# Nanobody design against a Shewanella Smr domain-containing protein

The target is an Smr domain-containing protein from Shewanella: MSEDDSALFLASMQGVKPLKANNAVAPSQGGTSPEGQRRHQEALRRLALEKLSLELDDITPLAPQAVVSVKSQGVQGQVFKLFRQGKYEIQADLDLTGLSLARARELLYDFVTNSQSSGLRNLIVIHGTGVNSQPIPAKLKSYVSAWLAEIEGVQAFHSAPPAWGGAGAMMVMLAKSAQDKLDTAEQHHKGTHRWA

The starting nanobody, numbered sequentially along its chain: QVQLQESGGGLVQPGGSLRLSCSASGSLSSFRVVGWYRQALGKQRELVANISSRGLTAYIDSVKGRFTISRDNAKNMVYLQMNSLKPEDTAVYFCNAAPWGLFSPPRSDDYWGQGTQVTVSS

Folding the sequences together gives this model.
Amino acid sequence: MSEDDSALFLASMQGVKPLKANNAVAPSQGGTSPEGQRRHQEALRRLALEKLSLELDDITPLAPQAVVSVKSQGVQGQVFKLFRQGKYEIQADLDLTGLSLARARELLYDFVTNSQSSGLRNLIVIHGTGVNSQPIPAKLKSYVSAWLAEIEGVQAFHSAPPAWGGAGAMMVMLAKSAQDKLDTAEQHHKGTHRWA
Amino acid sequence: QVQLQESGGGLVQPGGSLRLSCSASGSLSSFRVVGWYRQALGKQRELVANISSRGLTAYIDSVKGRFTISRDNAKNMVYLQMNSLKPEDTAVYFCNAAPWGLFSPPRSDDYWGQGTQVTVSS
């Protein structure tokens, strides 16, 4: 690839930046008080939930026993291999069986985002195989798979090995939060407090 | 508006490799999913691999471990590296760009390329 093509592409991305996003502005009117911050966060949550479709026609049906396997291109192959084999410690779980789709969607989103904010990396989501679910088999599994692909911070997910629920459960790997990256760097200096 | 063009197809022996490229006249980052589909003679078009705007990838079972989809935002390109090719991989391969999610069905009104032929035979 020529340098001219790379420079042109980079310049066009810089010159066509989504407006408003780079105003060197960080002050949010909703961020000045605890109540304002809560309203701002709820608005962001509602926008994110809108990306998680409840419409059947937006969802690719899965077989009840399908093995779902998704990773970010940035996840190294060896890391993903250990992940799909269940070698990482599971730090939290969520059981969505028996819930309406609307409720399951909200709980899954909150579970993933709260887990990431708490520094968790490896989760299990129980959705069942749905062999007899209606109007399609594996309904909740199909929706959970689609939703996980749209939730910020999800780096990988894979149907669990039998010990963790098999085809009726999903292992989820999360990206480190920005705070976790900072805390990790501070711990490497040996000057961090033990409680940190 | 957005026009997709595939390249890299050809004739290869079993066990060989090919790298397909998909270039776009507009920014691929405006689409939630870019994917590779294939259509063998007399068959329906089927998904091979997808990559989302966030970089999540998914593959059909028959290509897992042999094919790798990737995207290069600096070059506005999506690639499909195909290793250990088998005669069953013979098909026309199409690039698809869509506003839908990684687990959404493809639609005729998505953006599709013209296709590139891949033939695996001895």

All structures and binding effects here are computed predictions, not measurements.

## CDR1, CDR2 and CDR3

As long as R32→K and A58→L are included, the binder is predicted to outbind the starting design. In CDR1, lysine preserves arginine's salt bridge to target E150. In CDR2, leucine only grazes target S69 and V70, as alanine did. Binder L56 loses its contact with target Q155, and framework R71 its hydrogen bond to target Q73, so the contacts don't explain the gain. This variant becomes the template, the best design so far and the base for further mutations.

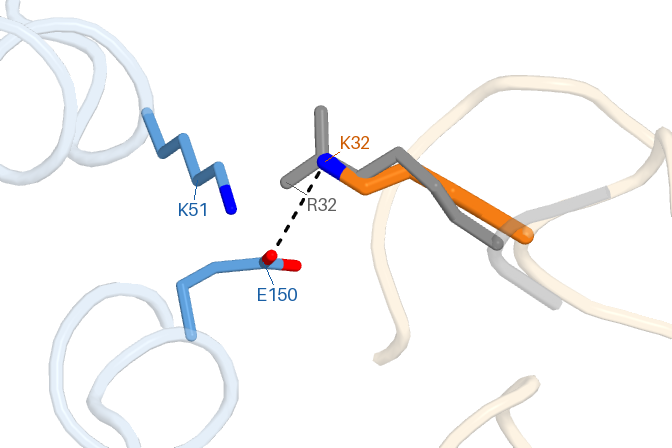
R32→K near target K51 and E150, with the old side chain gray, the new one orange and target residues blue. Dashes in these pictures mark polar contacts in a single prediction; the discussion ignores those that don't recur across predictions.

With G55→Q and S104→N, the binder likely ranks far below the template. G55 in CDR2 makes a backbone-to-backbone hydrogen bond with target Q73, while S104 in CDR3 hydrogen-bonds to the backbone of target D58. The variant has no reliable docked position, and either enlarged side chain could be responsible.

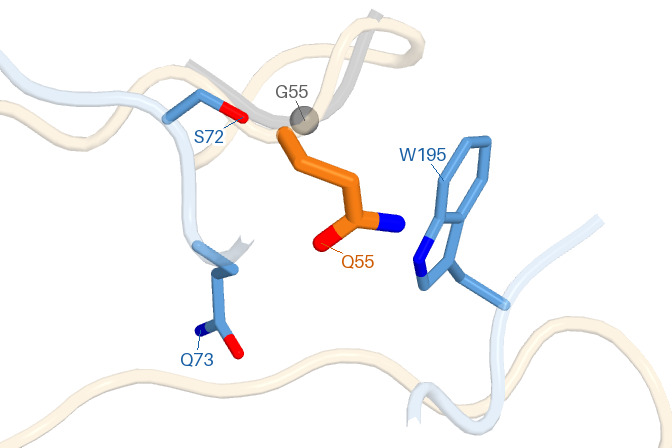
G55→Q with target S72, Q73 and W195.

Here's the takeaway for W100→G: predicted binding improves. Neither residue makes a consistent target contact from this CDR3 position. Removing the indole might help the loop settle, but the contacts offer no explanation. G100 joins the template.

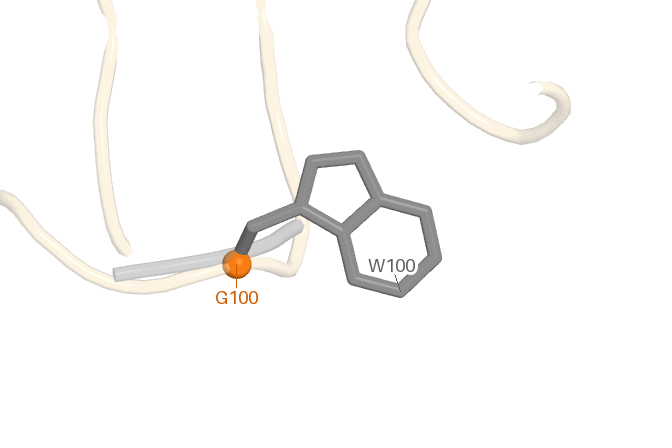
W100→G, with no target residue close enough to draw.

Swapping in R54→K and L102→I is expected to leave the binder a weaker partner for the target. In CDR2, R54 hydrogen-bonds to the backbone of target A149, I151 and V154, at the end of a helix and just beyond. Lysine reaches A149 and E150 instead, perhaps because it lacks arginine's broad spread of donors.

In CDR3, isoleucine keeps leucine's packing against target V70 and A149. However, neighboring F103 loses target V68 and A149, while S104 gains a backbone hydrogen bond to target T60. Neither mutation is kept.

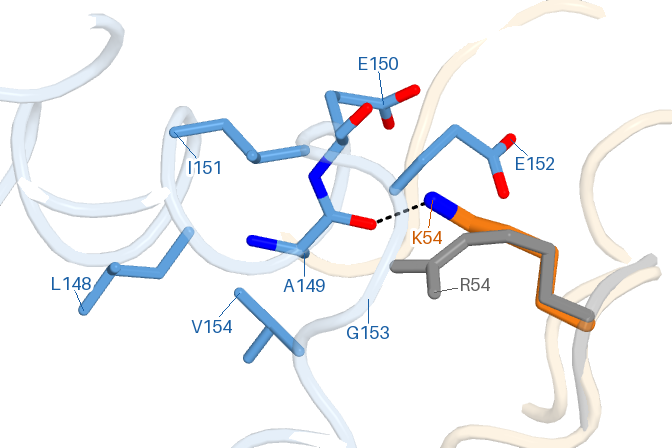
R54→K beside target residues L148 through V154.

## CDR2 and the target strand

For the variant with T57→S, L58→Q and P99→N, the computed verdict is beneficial. Like threonine, S57 hydrogen-bonds to the backbone of target K71 through both its own backbone and its hydroxyl. Binder Q58 still only brushes target S69 and V70, and position 99 in CDR3 has no stable contact before or after. Binder I51 stops packing against target Q73. The contacts don't account for the gain or single out a mutation, and all three enter the template.

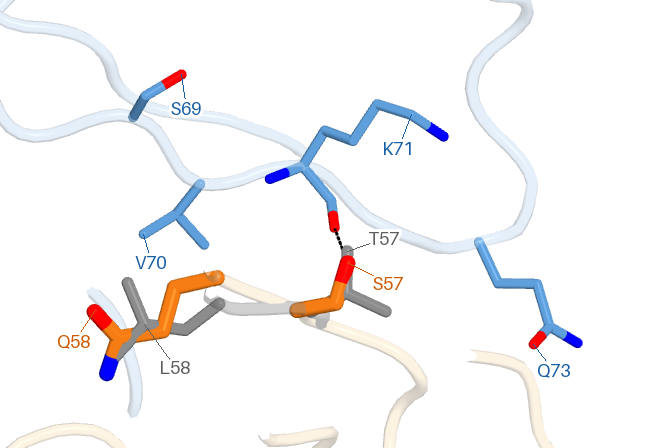
T57→S and L58→Q with target S69, V70, K71 and Q73.

As long as G55→R, L56→Q and L102→S are present, the binder is predicted to underperform the template by a wide margin. No dependable pose emerges. In the template, G55 bonds to target Q73, L56 packs against target V70, S72, A149 and Q155, and L102 also covers V70 and A149. Making both leucines polar plausibly costs that hydrophobic packing, though the arginine may contribute too.

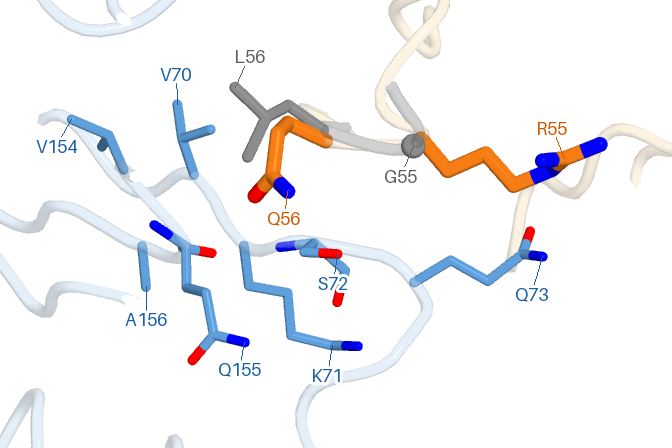
L56→Q and G55→R laid onto the earlier design's pose, near target V70–Q73 and V154–A156.

With L56→F alone, the binder likely ranks far below the template. The ring keeps leucine's partners and adds target K71 and V154, and binder I51 regains target Q73. But framework R71 loses its hydrogen bond to Q73, which the template has, and binder F103 loses target L62 and V68. My inference is that the ring fits this space poorly and shifts the rest of the interface.

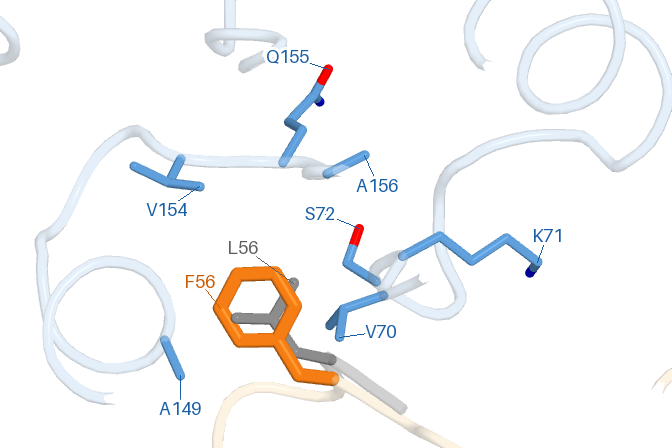
L56→F among target V70–S72, A149 and V154–A156.

## CDR3 and the target's D58–L62 stretch

Here's the takeaway for S104→V: modelled binding deteriorates sharply. Serine's hydrogen bond to the backbone of target D58 gives way to simple packing, since valine has no hydroxyl. Binder F103 also loses target L62, although binder I51 picks up target Q73. This suggests the site needs a small, well-placed donor.

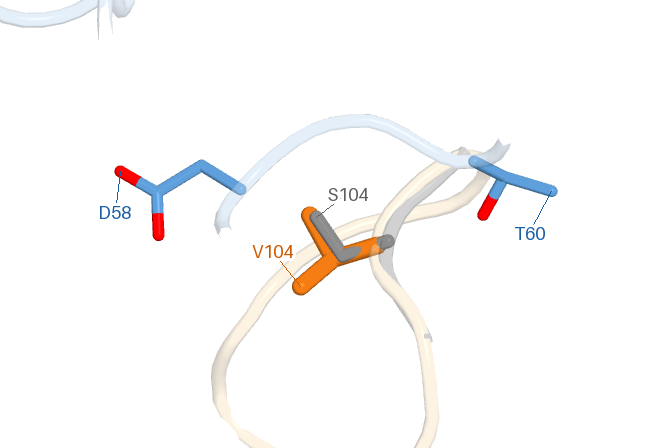
S104→V with target D58 and T60.

Swapping in Q58→V, F103→M and S104→Q should, by prediction, leave a much weaker binder. F103 packs against target L62, V68, V70, S145, A146, A149 and F157. Methionine retains the backbone hydrogen bonds to target T60, but of that pocket it touches only S145 and A146. Q104 rests against target D58 without serine's hydrogen bond, and binder V58 only grazes target V70.

Elsewhere, binder L102 loses target V70 but gains a backbone hydrogen bond to E150, binder P105 loses target T60, and binder L56 gains target K71. The emptier pocket and the missing serine bond are both plausible causes.

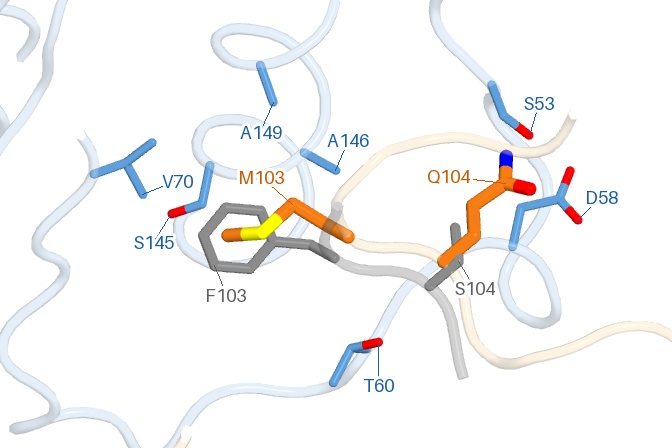
F103→M and S104→Q with target S53, D58, T60, V70, S145, A146 and A149.

## The CDR2 turn and its flanks

For the R54→K and G55→F variant, the computed verdict is detrimental. In the current template, R54 hydrogen-bonds to the backbone of target A149. Lysine trades this for the backbone of E150 and a salt bridge with E152. F55 preserves glycine's backbone bond to target Q73 and adds packing against it, so a large residue here can still dock. The contacts don't clearly explain the decline, though both variants containing K54 fall short.

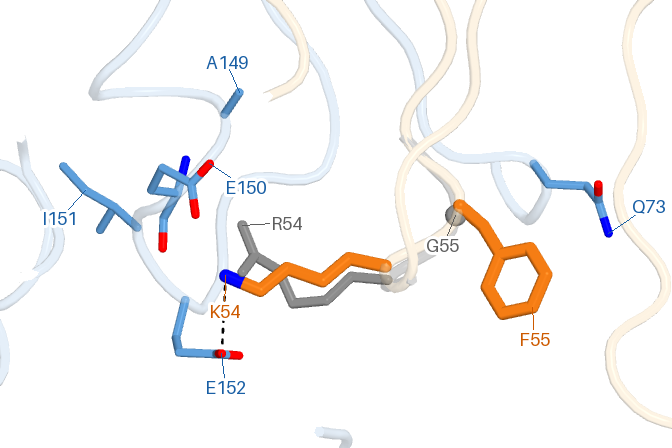
R54→K and G55→F with target Q73 and A149–E152.

As long as I51→N and L56→I are included, the binder is expected to trail the template badly. There is no trustworthy pose to inspect. In CDR2, I51 only skims target Q73, whereas L56 nestles between the V70 strand and the A149 helix. Isoleucine branches closer to the backbone and may not fit there, but a polar residue at 51 could also disturb the nanobody's own packing.

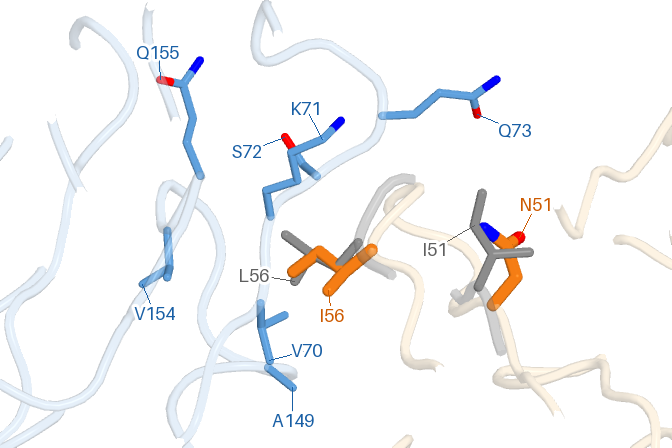
L56→I and I51→N with target V70–Q73, A149, V154 and Q155.

## The tip of CDR3

With L102→F and S104→N, the binder likely ranks far below the template. The model cannot place this variant with confidence. The mutations put at risk both leucine's fit against target V70 and A149 and serine's bond to target D58. Both N104 variants lack a reliable pose, but each carries another mutation, so the blame stays unassigned.

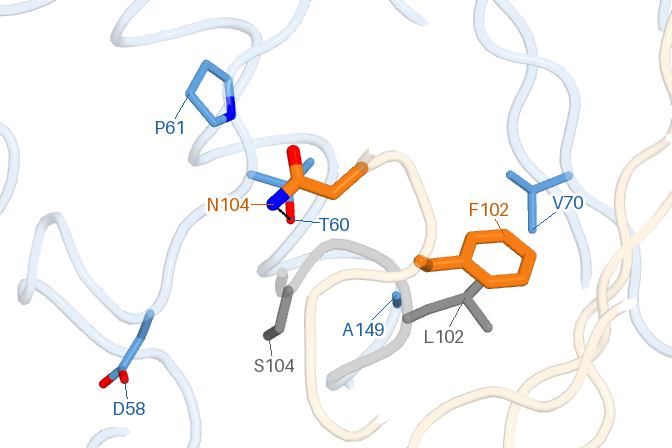
L102→F and S104→N with target D58, T60, P61, V70 and A149.

Here's the takeaway for F103→V: predicted binding drops steeply. Valine touches only target A146, and the backbone hydrogen bonds to target T60 disappear. Framework R71 loses its bond to target Q73, while binder I51 gains packing there. With this mutation isolated, the likely lesson is that the ring both fills the pocket and helps hold CDR3 against T60.

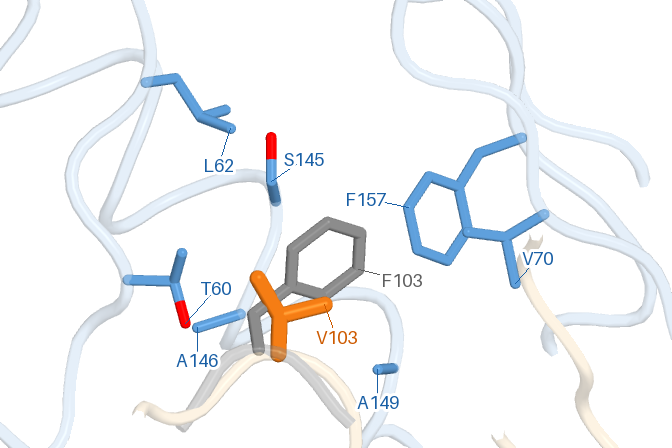
F103→V with target T60, L62, V70, S145, A146, A149 and F157.

## CDR2 along target V70–Q73

Swapping in G55→R and L56→D is predicted to leave a far weaker binder. No convincing pose forms. Aspartate would put a charge where leucine packs against target V70 and A149, which is probably costly. Arginine might also disturb glycine's backbone bond to target Q73, and the two effects can't be separated.

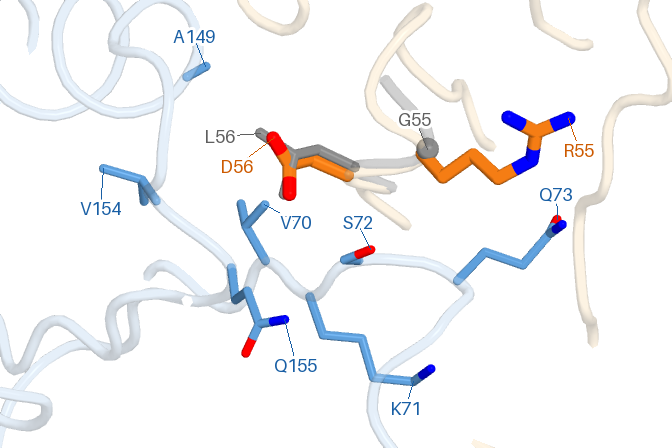
L56→D and G55→R laid onto the earlier design's pose, near target V70–Q73, A149, V154 and Q155.

For the S57→W variant, the computed verdict is strongly detrimental. The backbone-to-backbone bond with target K71 survives, and the indole packs against target K71 and Q73. However, the hydroxyl's bond to the K71 backbone is gone, as is framework R71's bond to target Q73. Serine and threonine both supply that hydroxyl, and extra bulk apparently cannot replace it.

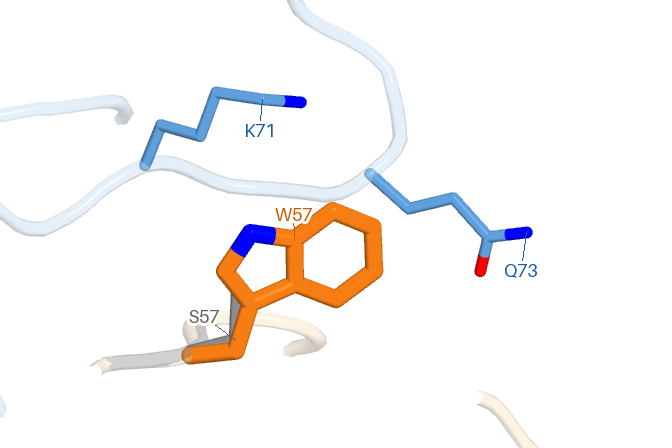
S57→W with target K71 and Q73.

## The whole interface

The best design carries R32→K, T57→S, A58→Q (by way of leucine), P99→N and W100→G. It has a confidently modelled interface and is predicted to bind far better than the start: QVQLQESGGGLVQPGGSLRLSCSASGSLSSFKVVGWYRQALGKQRELVANISSRGLSQYIDSVKGRFTISRDNAKNMVYLQMNSLKPEDTAVYFCNAANGGLFSPPRSDDYWGQGTQVTVSS

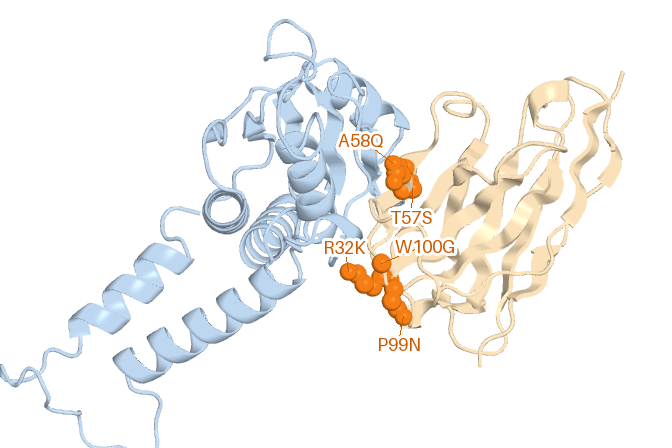
The final complex, with the target pale blue, the binder pale orange and side chains that differ from the start as orange spheres.

The predictions favor a hydrophobic center, with binder L56 and L102 against target V70 and A149, and the F103 ring in the pocket running from target L62 to F157. Binder P105 adds packing against target I59 and T60.

Around that center, they favor hydrogen bonds to the target's backbone: a small hydroxyl residue at binder 57 for K71, serine at 104 for D58, arginine at 54 for A149 and the G55 backbone for Q73. A positive residue at binder 32 pairs with target E150. The support for R54, G55 and L102 is less direct, because they only change alongside other mutations.

The predicted gains come from conservative swaps and from positions with little or no target contact, namely binder 58, 99 and 100. The models argue against shrinking F103, enlarging L56 or making it polar, and giving up the hydroxyl at 57 or 104, even when the replacement touches more of the target.